The starting design is a helical minibinder of 63 residues, modelled against a thioesterase from Pseudomonadota.

Target sequence: MLSPWPVPAPFVQRRVAAPADIDAFNHVNNARYIDWANEIAWAHSEMLGLSMEDYKRIGTGCVVWRHEFDYIAPVALGDEIDVATWIAENDKRVRLVRAYEMRKTGTGAVVFRGRTKFVSIDMATGKPARMPKEFIEAYRPQGGD

Starting binder: MDFLEKLTDEQLDLLYELPGEDFVDFFAEVQRKNGGYFNPEDEKIMEEYMDIFADIFEEMDKR

Predicted structure:
Amino acid sequence: MLSPWPVPAPFVQRRVAAPADIDAFNHVNNARYIDWANEIAWAHSEMLGLSMEDYKRIGTGCVVWRHEFDYIAPVALGDEIDVATWIAENDKRVRLVRAYEMRKTGTGAVVFRGRTKFVSIDMATGKPARMPKEFIEAYRPQGGD
Amino acid sequence: MDFLEKLTDEQLDLLYELPGEDFVDFFAEVQRKNGGYFNPEDEKIMEEYMDIFADIFEEMDKR
Repeated sequence: MLSPWPVPAPFVQRRVAAPADIDAFNHVNNARYIDWANEIAWAHSEMLGLSMEDYKRIGTGCVVWRHEFDYIAPVALGDEIDVATWIAENDKRVRLVRAYEMRKTGTGAVVFRGRTKFVSIDMATGKPARMPKEFIEAYRPQGGD
Repeated sequence: MDFLEKLTDEQLDLLYELPGEDFVDFFAEVQRKNGGYFNPEDEKIMEEYMDIFADIFEEMDKR
């Protein structure tokens, strides 16, 4: 069955826009899209077996150095949003790129697209580090390999 | 980097271990020199910085 997403198997969770998410213009605050992206990114990593505890054990982490976000359409109170993420790129050296797409449930209308660029770092020193085997095996790219 | 191939194992290890800026500090310095605003040249500089480290790791792995 053909995926409605840009890639075959994104990790997807549903969110509902709540009163606390709504700004003075009666739409979801742009910062809330970023929170949803951060939340799904951690949920996806945890599903892949890489929690913060795993990062600490391995000694390598991922540091964000660039986000590229497009705010495509507004989200209203009570809208249900399908939040999707996948690994867009992994150079198996030091670079990791995560992608996001968010759509209104039911209509499929895209409301947000994003990319986050990471560098692998040694958690003790903060310097770039070899991407560990665990990250290479877990963070497998879709849609661009 | 041709010169990386000329280093002894000890010299290559020392190059990586040299005291210096971590990634976050380097990124902040790049932005400061460009007036504190991110621009396309900053992205290129960061990509080159990451390539340098990746090249060091690849040379280490050959040995």

The binder's second and third helices cover a hydrophobic patch formed by target W65, V94, V119 and P128. Around it, acidic binder residues pair with target R66, R93, R95, K117 and R130. All structures and binding changes here come from computational predictions, not measurements. Each mutant is built on the best design so far, called the current lead, and compared with it.

Q: What do E43I, Y49M and D55Q do?

A: The mutant is predicted to bind more weakly. In helix 3, E43 forms salt bridges with target R66 and K117, D55 pairs with target R93, and Y49 rests on target P128. Losing both acids may matter, but the mutant cannot be placed reliably, so its contacts are unknown.

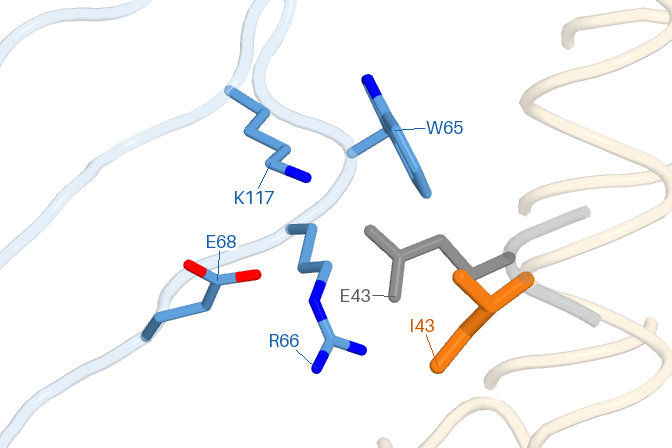
E43I beside target W65, R66, E68 and K117, with the old side chain gray, the new one orange and target residues blue. These views use one predicted model apiece and draw its polar contacts as dashes; some don't hold up in repeat predictions, and the text doesn't count them.

Q: How about G20D, F38D, A54W and F57W?

A: They bring a predicted loss. Binder loop residue F38 lies against target W65 and R66, while A54 and F57 share target V94. The new pose is uncertain; aspartate may be a poor substitute for a ring, and the tryptophans may crowd each other.

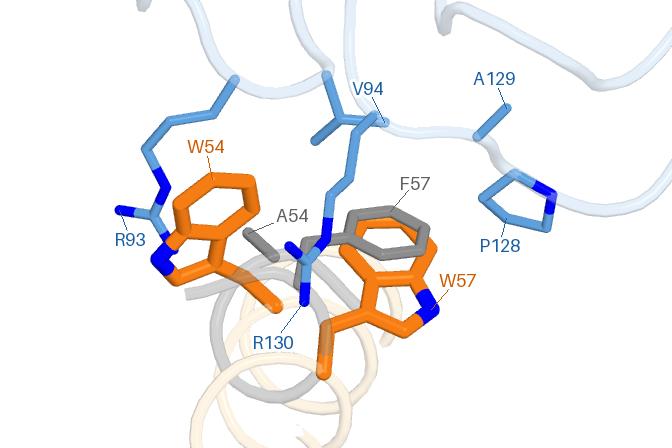
F57W and A54W with target R93, V94, P128 and R130.

Q: What follows from Y16W, M46Q, D51N and A54T?

A: The modelled interaction gets weaker, with no dependable pose. In the lead, M46 touches target W65 and D51 pairs with target R95. The amides could cost both nonpolar packing and charge attraction.

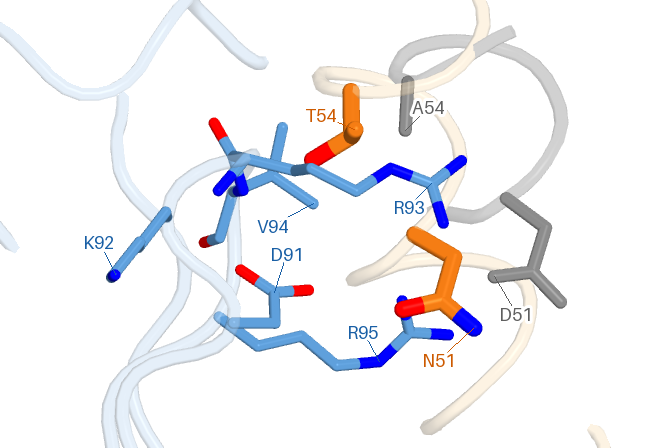
A54T and D51N, overlaid on the lead's pose, near target R93, V94 and R95.

Q: Do F23I, F38L and F53Y change anything?

A: Predicted binding is about level, and the lead stays. These phenylalanines cover target W65 and P128 between them, with F23 also reaching target V63 and V119. The mutant's placement is unresolved, so contacts cannot explain the tie.

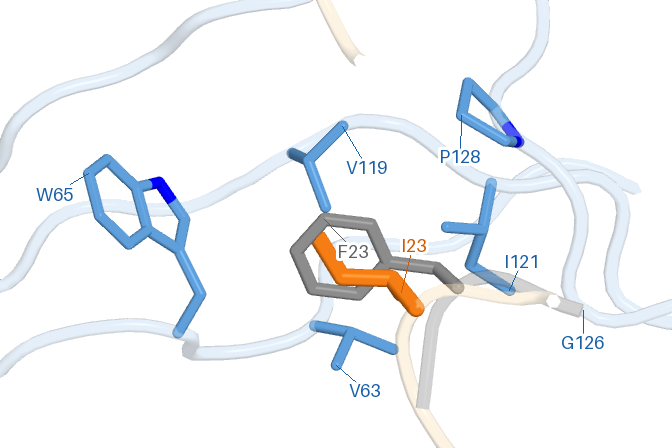
F23I among target V63, W65, V119 and P128.

Q: What happens with N34H, E43R and M50L?

A: This mutant is predicted to bind more tightly and becomes the current lead. L50 keeps methionine's packing against target W65, R95 and V119, though not V94. R43 still lies on target W65 and R66, but gives up its salt bridges and puts a like charge near R66. Perhaps removing an acid near target E68 compensates, as may binder E47's new pairing with target K117. Position 34 makes no lasting contact, and no edit can be credited alone.

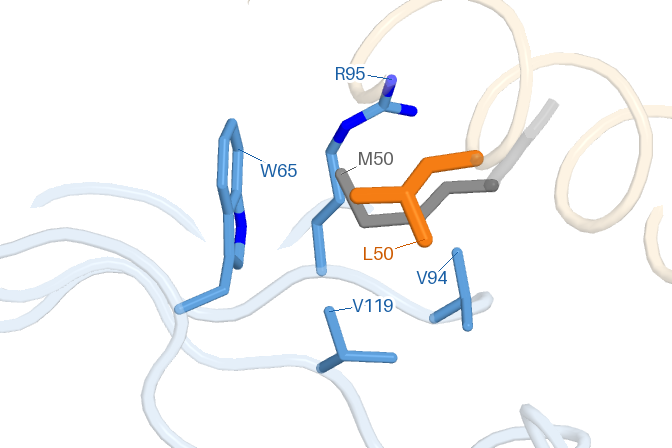
M50L with target W65, V94, R95 and V119.

Q: Where do F23D, D51P and M60E take the design?

A: To a large predicted loss, without a trustworthy pose. Likely causes are a charge replacing the ring at 23, and a proline that removes the salt bridge to target R95 and may distort helix 3.

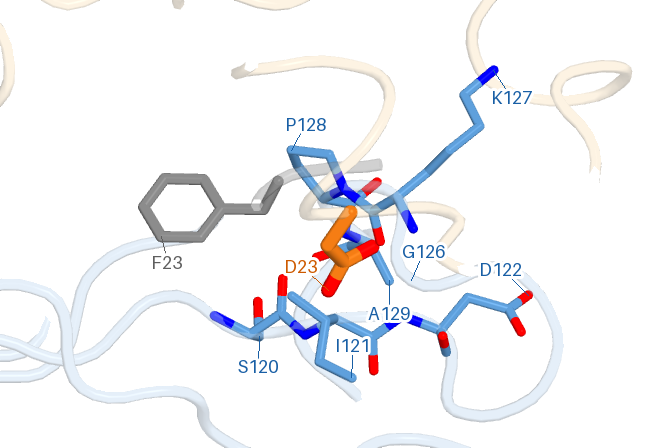
F23D, superimposed on the lead's pose, near target I121, G126 and P128.

Q: What about R43H, L50E, F53L and A54F?

A: Binding is predicted to be much weaker. The new contacts are unclear, but glutamate at 50 would put a charge against target W65 and V119, and phenylalanine may not fit where A54 meets target R93.

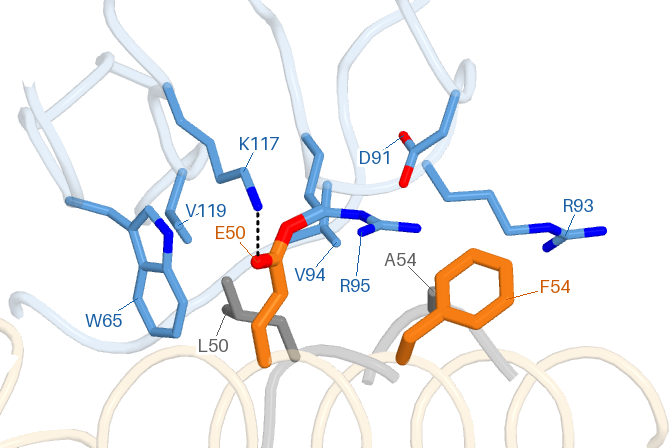
L50E and A54F near target W65, R93, R95 and V119.

Q: How do E17W, M46K, F57Y and E58W fare?

A: The modelled interaction weakens sharply, and no clear pose emerges. Lysine adds charge where M46 meets target W65. F57 nestles among target R93, V94 and P128 to R130, where an added hydroxyl may be unwelcome.

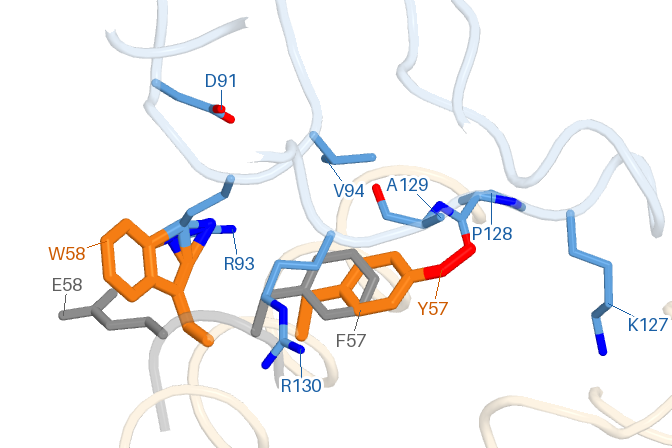
F57Y and E58W with target R93, V94, P128 and R130.

Q: And L18F, F27L, L50Y and D51S?

A: The result is a predicted loss. Binder F27 and L50 both touch target W65, and D51 pairs with target R95. Resized packing residues and a missing charge are plausible causes, though the pose is too doubtful to tell.

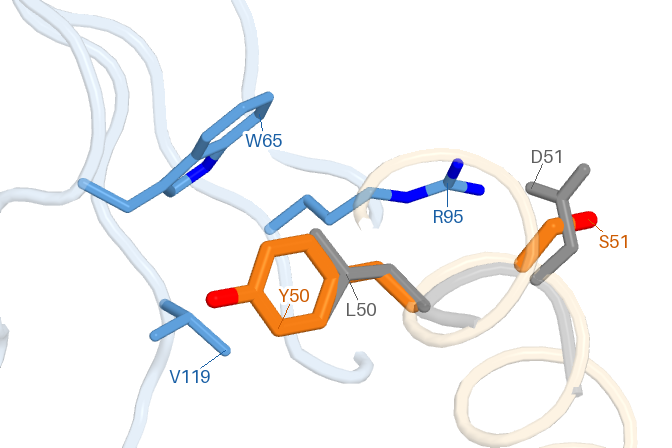
L50Y and D51S beside target W65, R95 and V119.

Q: What comes of L18D, Y49F, D55A and M60R?

A: A predicted gain, so all four carry forward. Position 18 loses its backbone hydrogen bond with target K127, and 49 leaves target P128. Position 55 stays out of contact, and 60 still only grazes target R130. The benefit may be indirect: in helix 2, E17 now pairs with target K127, and V24 settles on target G126 and K127.

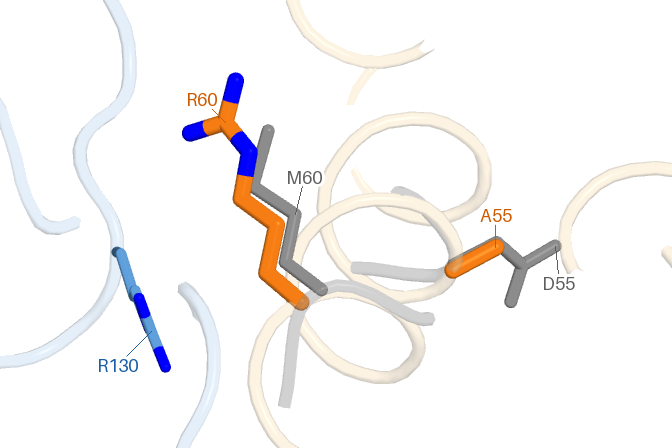
M60R and D55A with target R130.

Q: What is the effect of V24S, D51E and F53K?

A: The mutant is predicted to bind far more weakly and has no settled pose. Serine shrinks valine's contact surface for target G126 and K127, while lysine replaces a ring lying on target V94 and P128. Both may erode packing; the edit at 51 keeps its charge.

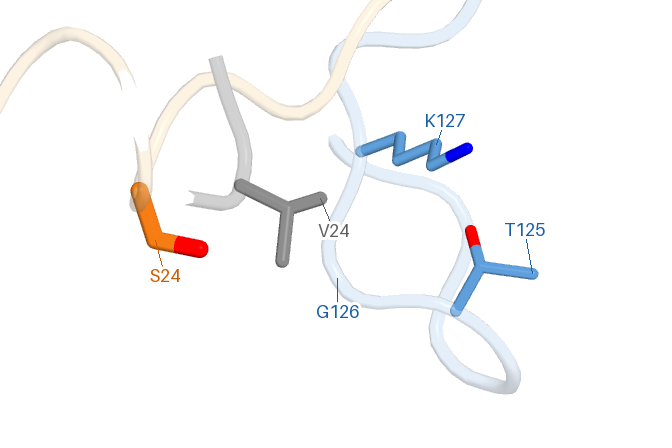
V24S beside target T125, G126 and K127.

Q: How does the lead respond to E17N, E21D, E29D and E58D?

A: Its modelled interaction gets weaker. N17 loses the salt bridge to target K127, while D21 keeps its own but stops packing there. D58 gains a bridge to target R93, apparently too little to compensate. Position 29 stays off the interface.

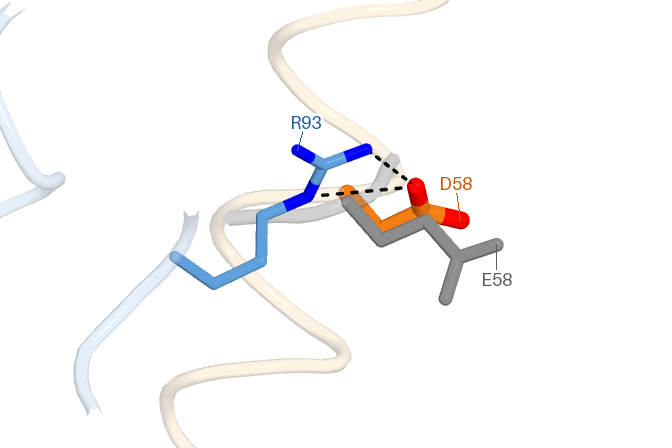
E58D with target R93.

Q: What do P19V, E21D and E41K bring?

A: A large predicted gain, making this the current lead. D21 again keeps only the salt bridge to target K127, and neither 19 nor 41 holds a contact before or after. The contacts do not explain the gain. Replacing proline might let helix 2 settle differently, but that edit is not tested alone.

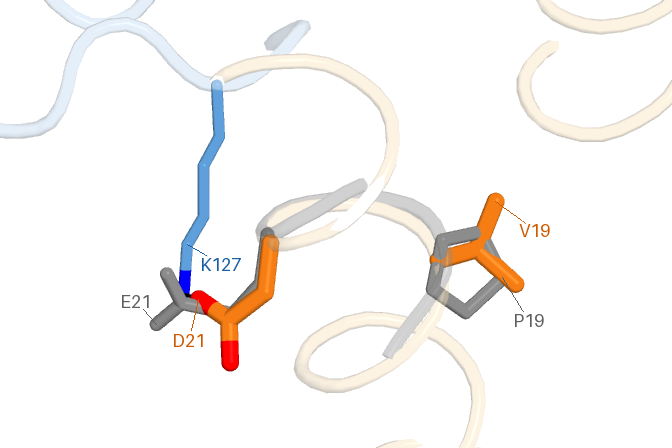
E21D and P19V with target K127.

Q: What happens with Y16F, V24A and F38N?

A: Predicted binding falls steeply. Y16 lies along target K127 and hydrogen-bonds to the backbone of target P128; phenylalanine, lacking the hydroxyl, merely brushes P128. A24 loses target G126 and K127, and N38 loses target W65. Binder Y37 moves onto W65, seemingly without making up the difference.

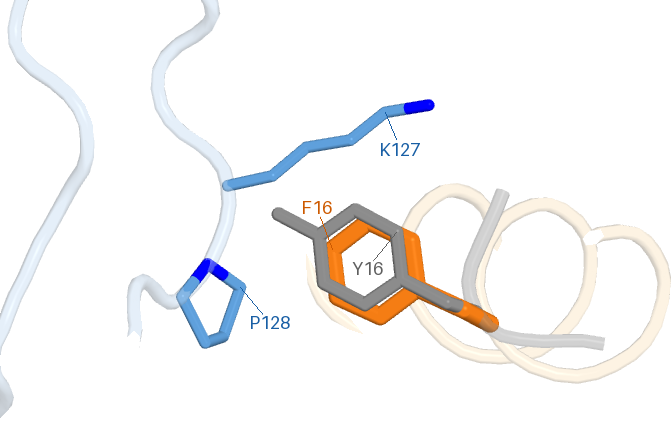
Y16F beside target K127 and P128.

Q: How about M46R, L50W and E58W?

A: The modelled interaction becomes much weaker, and its geometry uncertain. Binder M46 and L50 both press on target W65 and V119, a spot that probably suits neither arginine's charge nor tryptophan's bulk.

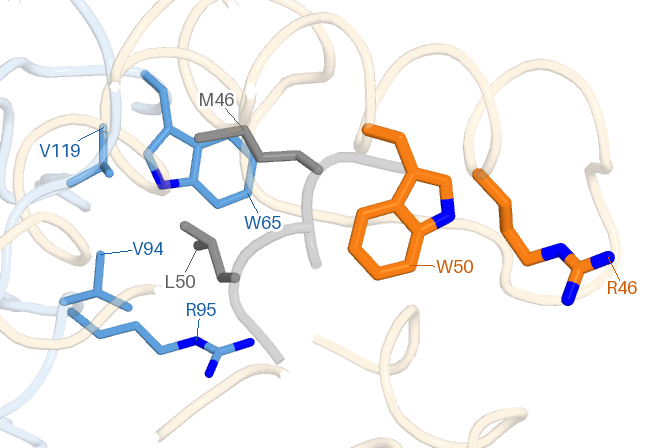
L50W and M46R, laid onto the lead's pose, with target W65, V94, R95 and V119.

Q: What do Y16M, F23L, E58H and D61K do?

A: They cause a large predicted loss, with no reliable placement. Methionine lacks Y16's hydroxyl, and leucine replaces the ring on target I121 and P128. Lysine at 61 may repel target R93 and R130, which the aspartate attracts.

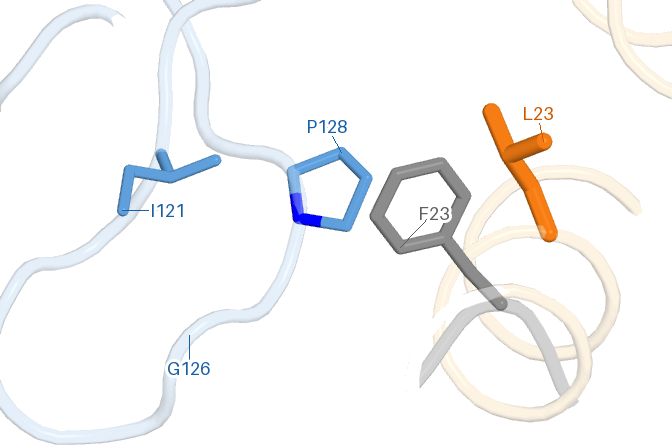
F23L near target I121, G126 and P128.

The best design overall carries L18D, P19V, E21D, N34H, E41K, E43R, Y49F, M50L, D55A and M60R. Its interface is confidently modelled, and it is predicted to bind far more tightly than the start.

Final binder: MDFLEKLTDEQLDLLYEDVGDDFVDFFAEVQRKHGGYFNPKDRKIMEEFLDIFAAIFEERDKR

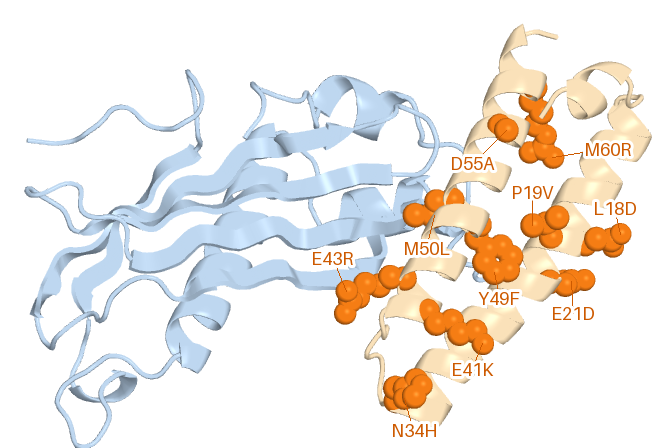
The final complex, with the target pale blue, the binder pale orange and side chains changed from the start as orange spheres.

For this target, the predictions favor a nonpolar center with an acidic rim, although grouped edits make each position's role an inference. At the center, binder M46 and L50 supply medium-sized hydrophobic side chains for target W65 and V119. Aromatic F27 and F38 also cover target W65, while F23, F53 and F57 gather around target P128. Along the same target loop, binder Y16 offers a hydrogen bond and V24 a compact nonpolar surface.

At the rim, the favored design sets binder E17 and D21 against target K127, E47 and D51 against target R95, and D61 against target R93 and R130. Not every acid is needed, since those at 43 and 55 disappear in mutants with predicted gains. The predictions argue against charge at binder positions 23, 46, 50 and 53, bulky rings at 50 and 54, smaller side chains at 24, proline within helix 3, and neutralizing or reversing the acids at 17, 51 and 61.